A nanobody against an ESAT-6-like protein from Crossiella

The binder covered a helical surface of an ESAT-6-like protein from Crossiella, where charged and polar side chains lay among alanines, valines and phenylalanines. The sequence used may be one domain of that protein. Nothing here was measured: the structures were predictions, and each mutation's effect was judged from the computed interface.

Target: MSGQIHGAVSGIAQTGTAATNIAQSIDGHRQRATAQADALSGAWEGQAKVSFDQAFDNWVTGVQRVVASLTELGENVTFASRTYEQQDQDSASGFAGLTSH

Starting nanobody: DVQLVESGGGLVHPGGSLRLSCAASGRTWSIYAMGWFRQAPGKDREFVAAILWYDPRTYYADSVQGRFTISRDNDKNSVYLQMNSLKPEDTAVYYCAALGSFNDLRDEDNYDYWGRGTQVTVSS

Predicted starting complex, target first:
């Protein structure tokens, strides 16, 4: 197993975990913001409420796209990490008679 | 609070199609994703499909991939399950569910709100 490949696999795995953790954190902020917006929905009326609802809908849509994209990134990075580990094991297996490379 | 009401179930011949609807009301900004689950007699409830509420990314169980299509209409606060090429094995009560937080969409234990279900029967 190459130290360069092992170091790359570790870095790839850390990036995947970081993306998932960030997605969860951003979703936490979305949840708190929606709770506050819901609590305000009955407190006002008229055009200001209509404008706020439209802006909030746009914001929630953007946040969810970011969360979904980060989740997808984390999944893709995790899959790549496993692929590199499998290739690294296959290479080591193919050179079983060699003690270092 | 989110309330979910399913409709569109019924009896259909094998190879036929049905379209299920699920209308959401209440605190719909709190919804992260909507899912469909089903429970056949004598079996555990299983994941069918899910869709993100504001981003149209979709997810399917292997058993329905290519035959079922989940979609949403946020103007009507609704999701739909188009079921094509129905088989007797698709006979079940179909439940609509809402997930209020980022989590595993395939795990029914993560869903916070549930409809009462609608019966789908595929028989000659």
């Amino acid at each position: 197993m190459s130290g360069q490949i092992h170091g790359a696999v570790s870095g790839i795995a850390q990036t995947g975990t970081a993306a998932t953790n960030i997605a969860q954190s951003i979703d936490g902020h979305r949840q708190r913001a929606t709770a506050q917006a819901d609590a305000l929905s009955g407190a006002w009326e008229g055009q200001a409420k209509v404008s706020f609802d439209q802006a909030f809908d746009n914001w929630v849509t953007g946040v969810q796209r970011v969360v979904a994209s980060l989740t997808e990134l984390g999944e893709n990075v995790t899959f790549a990490s496993r692929t590199y580990e499998q290739q690294d094991q296959d290479s080591a297996s193919g050179f079983a008679g060699l003690t270092s490379h | 609070d989110v309330q979910l009401v399913e409709s569109g179930g019924g009896l259909v011949h094998p190879g036929g199609s049905l379209r299920l609807s699920c209308a959401a009301s209440g605190r719909t900004w709190s919804i992260y994703a909507m899912g469909w689950f089903r429970q056949a007699p004598g079996k555990d409830r299983e994941f069918v499909a899910a869709i993100l509420w504001y981003d149209p990314r979709t997810y399917y169980a292997d058993s329905v991939q290519g035959r079922f299509t989940i979609s949403r209409d946020n103007d009507k606060n609704s999701v739909y399950l188009q079921m094509n090429s129905l088989k007797p094995e698709d006979t079940a009560v179909y439940y609509c569910a809402a997930l209020g937080s980022f989590n595993d969409l395939r795990d029914e234990d993560n869903y916070d709100y549930w409809g009462r279900g609608t019966q789908v029967t595929v028989s000659s």

Numbering is sequential along each chain, not by an antibody scheme, and mutations always refer to the binder. At the start, the binder's CDR1 loop placed Arg27 against target Asp38, Trp29 against target Phe56, and Tyr32 against target Gln64 and Val67. CDR2 followed the target from Val60 to Glu72, while CDR3 met it around Asp27 and Arg30. Each design was built on and compared with the current lead, initially this starting sequence.

The first design put asparagine in place of both Trp29 and Ile31, and was predicted to bind more weakly. The tryptophan had rested against target Ala37, Asp53, Phe56 and Asp57, hydrogen-bonding to Asp57, while the isoleucine only grazed the target. The variant could not be placed reliably. Asparagine can donate a hydrogen bond but lacks the indole's broad face, a plausible cause.

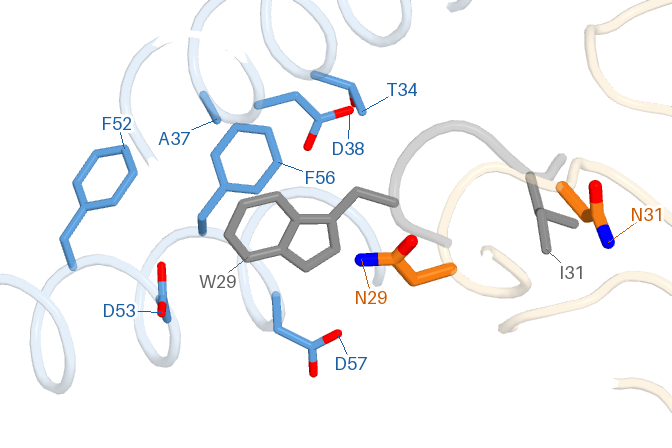
Asparagine at binder positions 29 and 31 near target Ala37, Phe56 and Asp57, with old side chains gray, new ones orange and target residues blue. Each close-up shows one of several predicted models, with close polar atoms joined by dashes; the text counts only contacts that most of the models share.

Leucine in place of Ile31, isoleucine in place of Gly100 and alanine in place of Phe102 were together expected to help. Position 31 remained marginal, and position 100 kept its backbone hydrogen bond to target Arg30. Ala102 gave up the ring's contacts with target Ala23, Val67 and Thr71, but stayed against Asp27 and added a backbone hydrogen bond to Gln24. Binder Ser101 gained a hydrogen bond to target Gln31. A smaller side chain may have let CDR3 settle closer, though no mutation was isolated. This design became the current lead.

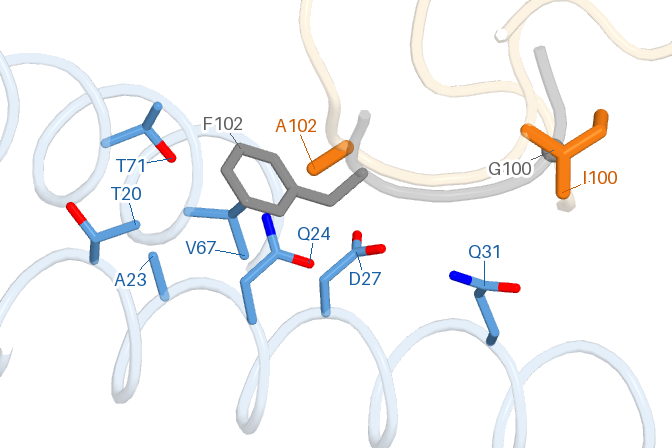
Binder Phe102 to alanine and Gly100 to isoleucine, near target Gln24, Asp27 and Gln31.

With aspartate in place of Trp29, threonine in place of Leu52 and glutamine in place of Asp55, predicted binding was much weaker. No dependable binding position emerged. Aspartate brought negative charge to a site bordered by target Asp53 and Asp57, while glutamine removed the charge beside target Arg65; either could have been costly. Leu52 had made little contact.

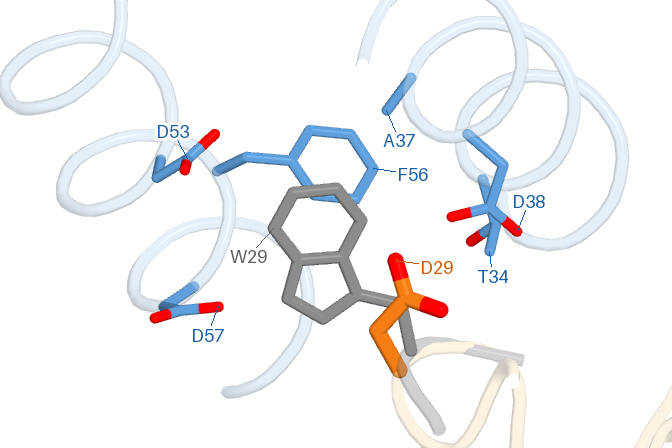
Binder Trp29 to aspartate, overlaid on the earlier pose, near target Asp53, Phe56 and Asp57.

Phenylalanine in place of Tyr54, valine in place of Arg57 and proline in place of Ile100 were expected to hurt badly, and left the binder's placement uncertain. Tyr54 had lain against target Val60, Thr61 and Gln64. Valine could reproduce neither the arginine's hydrogen bond to target Ser69 nor its salt bridge with Glu72, and proline may have distorted the backbone that met target Arg30.

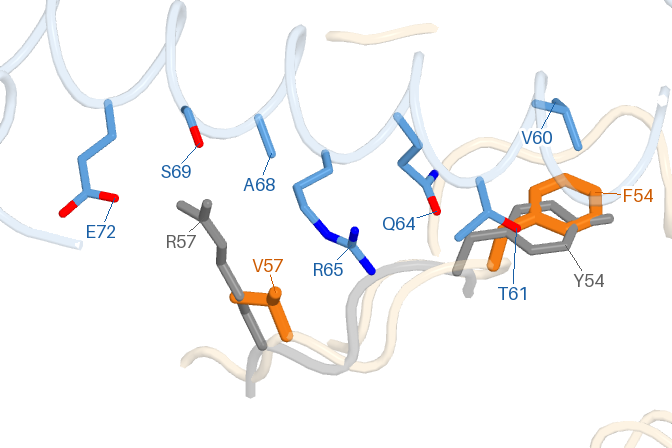
Binder Tyr54 to phenylalanine and Arg57 to valine, near target Val60, Gln64, Ser69 and Glu72.

A design with valine in place of Leu31 and histidine in place of Tyr32 was predicted to bind more weakly. Valine remained peripheral. Histidine hydrogen-bonded to target Gln64 but lost the tyrosine's contacts with Arg30 and Val67, suggesting that polar bonds did not make up for the larger ring's coverage.

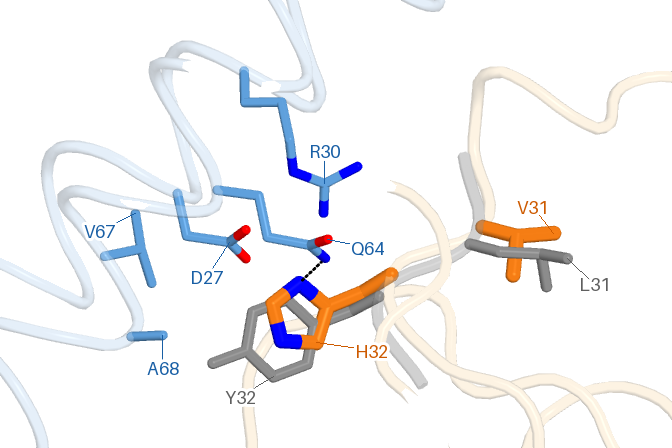
Binder Tyr32 to histidine and Leu31 to valine, near target Arg30, Gln64 and Val67.

Next came glutamate in place of Leu31, serine in place of Trp53 and histidine in place of Arg57, for much weaker predicted binding. The complex was too uncertain to interpret. Trp53 had bonded to target Gln64 through the backbone, and its bulk may have supported the loop. Histidine, shorter than arginine and mostly neutral, was probably a poor partner for target Glu72.

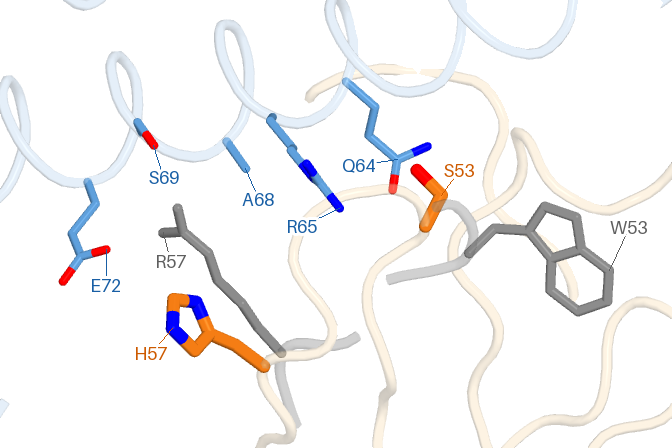
Binder Arg57 to histidine and Trp53 to serine, overlaid on the earlier pose, near target Gln64, Ser69 and Glu72.

Valine in place of Ser30 and glutamate in place of Tyr54 were expected to hurt. Both positions kept their backbone hydrogen bonds, and glutamate still touched target Val60, Thr61 and Gln64. The contacts therefore did not explain the decline, although a carboxylate may suit the valine's surface less well than a ring.

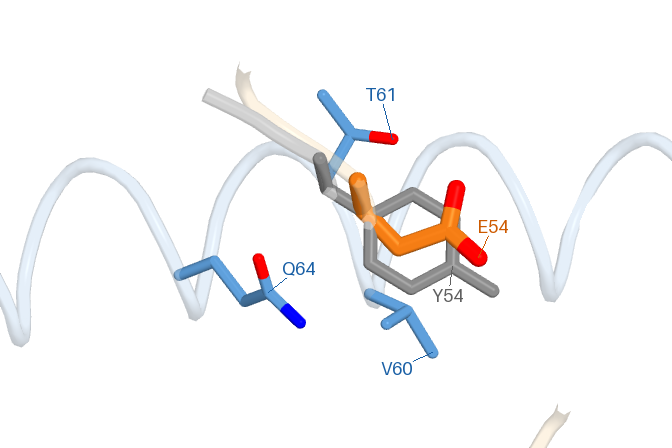
Binder Tyr54 to glutamate, near target Val60, Thr61 and Gln64.

Isoleucine in place of Thr28 and asparagine in place of Asp107 gave tighter predicted binding. Neither position consistently touched the target before or after, so direct contacts offered no explanation. Removing a negative charge might have suited this rather acidic surface. Both mutations were carried into the current lead.

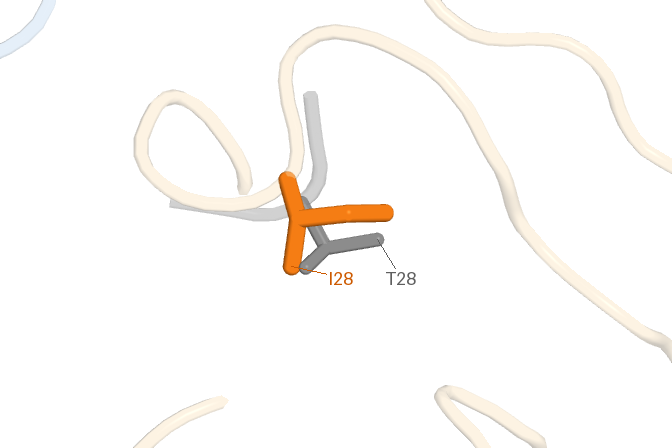
Binder Thr28 to isoleucine, with no target residue close enough to be drawn.

The design with leucine in place of Tyr54 and serine in place of Ile100 was predicted to bind far more weakly. Both backbone hydrogen bonds survived, but leucine no longer lay against target Gln64. In CDR1, Trp29 lost its hold on target Asp53 and Asp57, and Tyr32 left target Arg30. New links from binder Asp55 to target Arg65 and binder Tyr59 to target Glu72 apparently did not compensate.

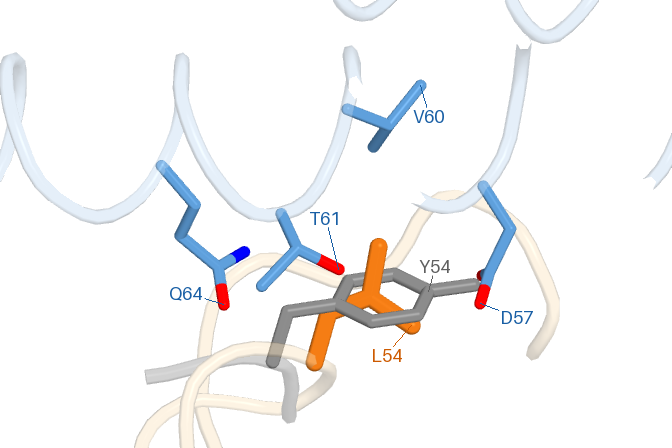
Binder Tyr54 to leucine, near target Val60, Thr61 and Gln64.

Isoleucine in place of Trp29 and valine in place of Tyr32 were expected to hurt severely. No trustworthy arrangement was found. The two rings had covered the target around Phe56 and around Arg30, Gln64 and Val67. Short branched side chains preserved hydrophobicity but probably lacked the reach, and isoleucine could not replace the indole's hydrogen bond to target Asp57.

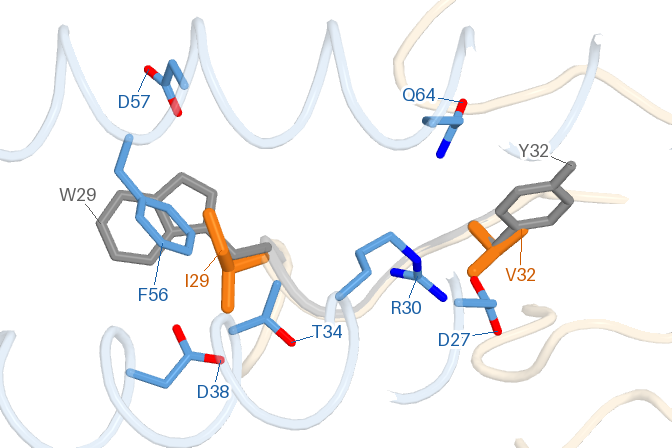
Binder Trp29 to isoleucine and Tyr32 to valine, overlaid on the earlier pose, near target Arg30, Phe56 and Gln64.

Predicted binding fell sharply with phenylalanine in place of Tyr32 and proline in place of Ala102. Phenylalanine traded target Arg30 for Ala68. Proline, which has no backbone NH, reached target Val67 but lost the backbone hydrogen bond to Asp27. Binder Ser101 also lost its bond to target Gln31. Despite new polar contacts in CDR1 and CDR2, the disturbance to CDR3 may have dominated.

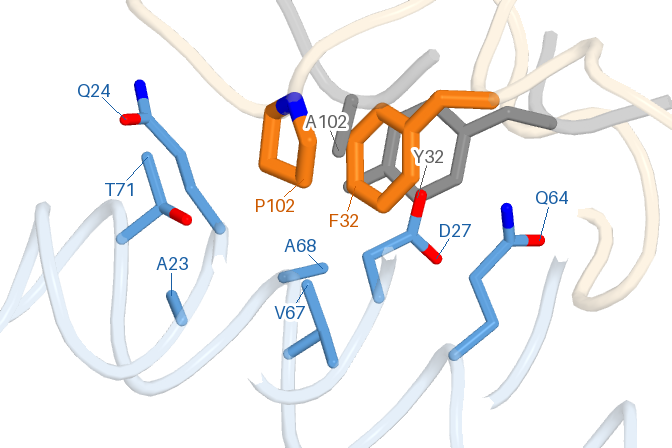
Binder Tyr32 to phenylalanine and Ala102 to proline, near target Gln24, Asp27, Gln64 and Val67.

Leucine in place of Tyr32, with glutamine in place of Asp55, was expected to hurt greatly. The binder had no convincing placement. The pair removed both the ring spanning target Arg30 and Val67 and the acid beside target Arg65, and their effects could not be separated.

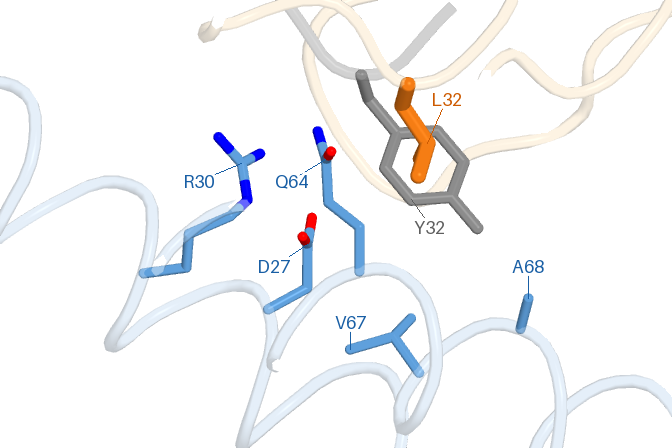
Binder Tyr32 to leucine, near target Arg30, Gln64 and Val67.

Histidine in place of Tyr32 and glycine in place of Ile100 were predicted to weaken binding greatly. The modelled complex was unreliable, although each residue had appeared separately in a well-defined one. Isoleucine's bond to target Arg30 used the backbone, so glycine may have loosened the loop just as histidine reduced coverage nearby.

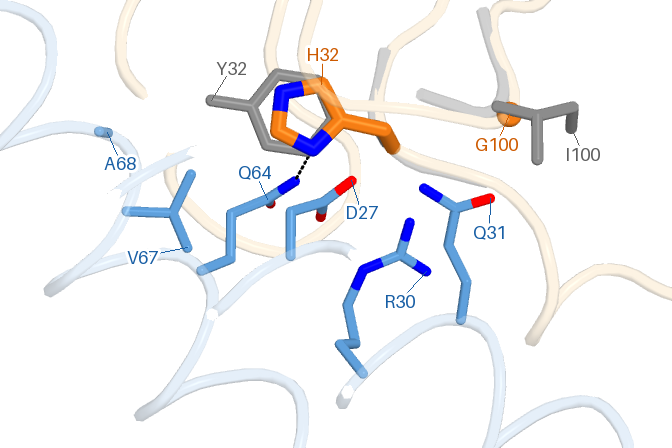
Binder Tyr32 to histidine and Ile100 to glycine, near target Arg30, Gln31 and Gln64.

With leucine in place of both Ser101 and Ala102, the design was predicted to bind far more weakly. Leu101 touched target Gln31 without the serine's hydrogen bond. Leu102 reached target Ala23 and Val67 but lost the backbone bond to Gln24. Binder Arg27, Trp29 and Trp53 also lost contacts, suggesting that the added bulk shifted the whole binder.

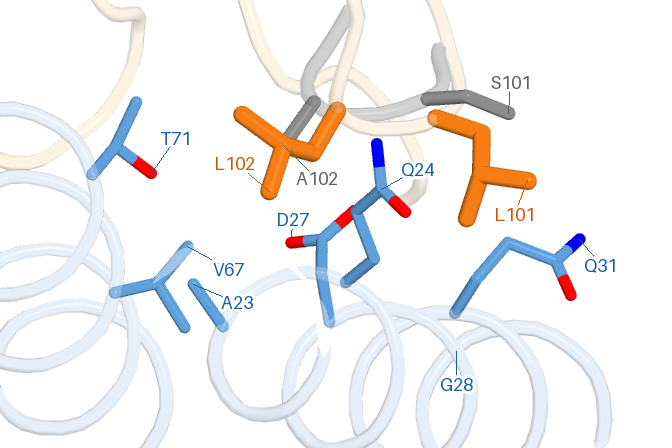
Leucine at binder positions 101 and 102, near target Gln24, Asp27 and Gln31.

Histidine in place of Trp53, serine in place of Ile100 and asparagine in place of Ser101 were expected to hurt. All kept their hydrogen bonds, and Ser100 added a backbone bond to target Gln31. However, binder Trp29 moved from target Ala37 and Asp53 toward Ala35 and Asp38, and binder Arg27 no longer rested on target Asp38. This shift may have given CDR1 a poorer seat.

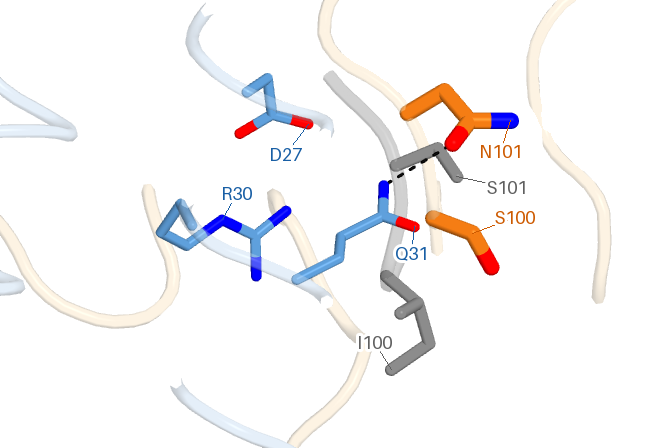
Binder Ile100 to serine and Ser101 to asparagine, near target Asp27, Arg30 and Gln31.

Aspartate in place of Pro56 and serine in place of Asn103 were predicted to tighten binding. Neither new residue made lasting contact, though Asn103 had brushed target Gln24. Binder Tyr54 gained a backbone hydrogen bond to target Arg65, while binder Tyr32 and Asp55 lost theirs to target Gln64. Removing proline may have let CDR2 adjust, but the contacts gave no clear reason. This design took over as the current lead.

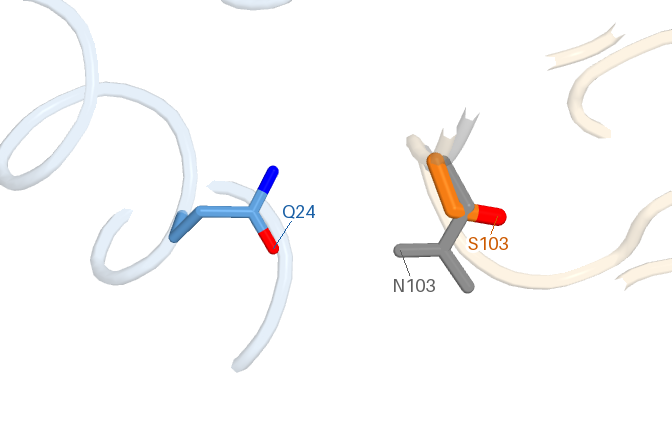
Binder Asn103 to serine, near target Gln24.

Glutamine in place of Asp55 and isoleucine in place of Ala102 were expected to hurt substantially. The binding position became uncertain. Glutamine again neutralized the site beside target Arg65, and isoleucine's branching may have crowded the backbone bonds to target Gln24 and Asp27.

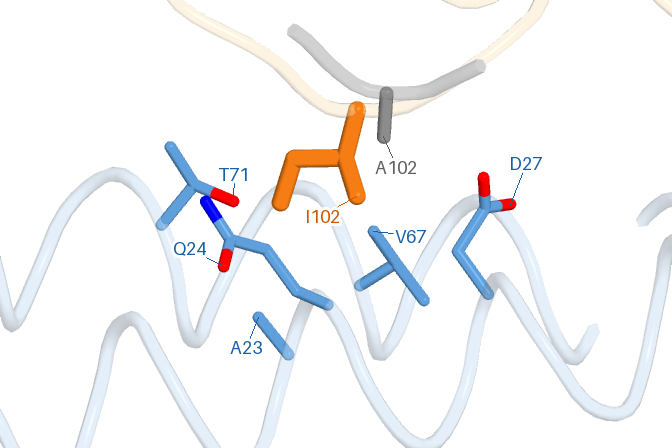
Binder Ala102 to isoleucine, near target Gln24, Asp27 and Val67.

Lysine in place of Asp55 and methionine in place of Ala102 gave much weaker predicted binding. No credible complex resulted. Lysine could have repelled target Arg65, while methionine added length where alanine had sat against target Asp27.

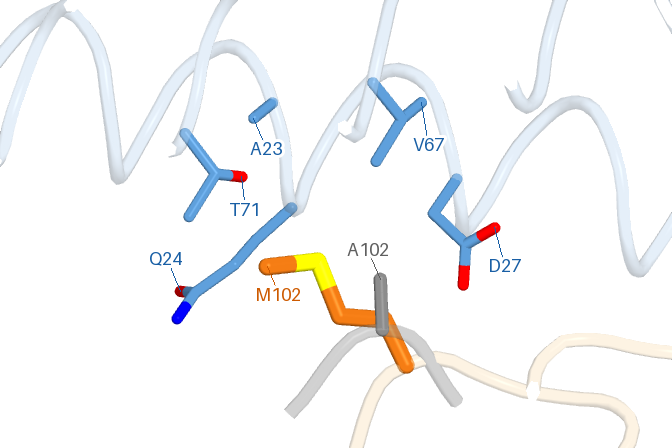
Binder Ala102 to methionine, near target Ala23, Gln24 and Asp27.

The best design overall was the one that introduced Asp56 and Ser103, retaining Ile28, Leu31, Ile100, Ala102 and Asn107 from earlier leads. It was predicted to bind far more tightly than the start, with moderate confidence in its interface.

Final nanobody: DVQLVESGGGLVHPGGSLRLSCAASGRIWSLYAMGWFRQAPGKDREFVAAILWYDDRTYYADSVQGRFTISRDNDKNSVYLQMNSLKPEDTAVYYCAALISASDLRNEDNYDYWGRGTQVTVSS

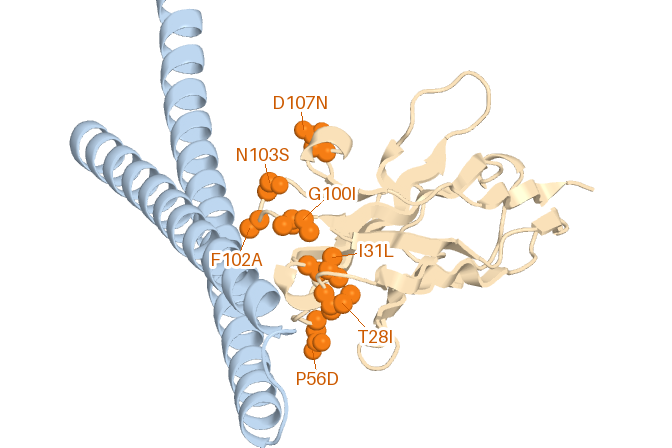
The final complex, with the target pale blue, the binder pale orange and side chains that differ from the start as orange spheres.

Since mutations always came in groups, preferences at single positions remained inferences. The predictions favored large aromatics on the binder: tryptophan at 29 against target Phe56 and bonded to Asp57, tyrosine at 32 across target Arg30, Gln64 and Val67, and tyrosine at 54 over target Val60 and Thr61. They favored complementary charges in CDR2, with Asp55 beside target Arg65 and Arg57 paired with target Glu72. In CDR3 they favored Ile100 with its backbone bond to target Arg30, a small polar Ser101 for target Gln31, and a compact Ala102 with backbone bonds to target Gln24 and Asp27. They disfavored shrinking the aromatics, removing or reversing those charges, and placing proline at 100 or 102 or bulky side chains at 101 and 102.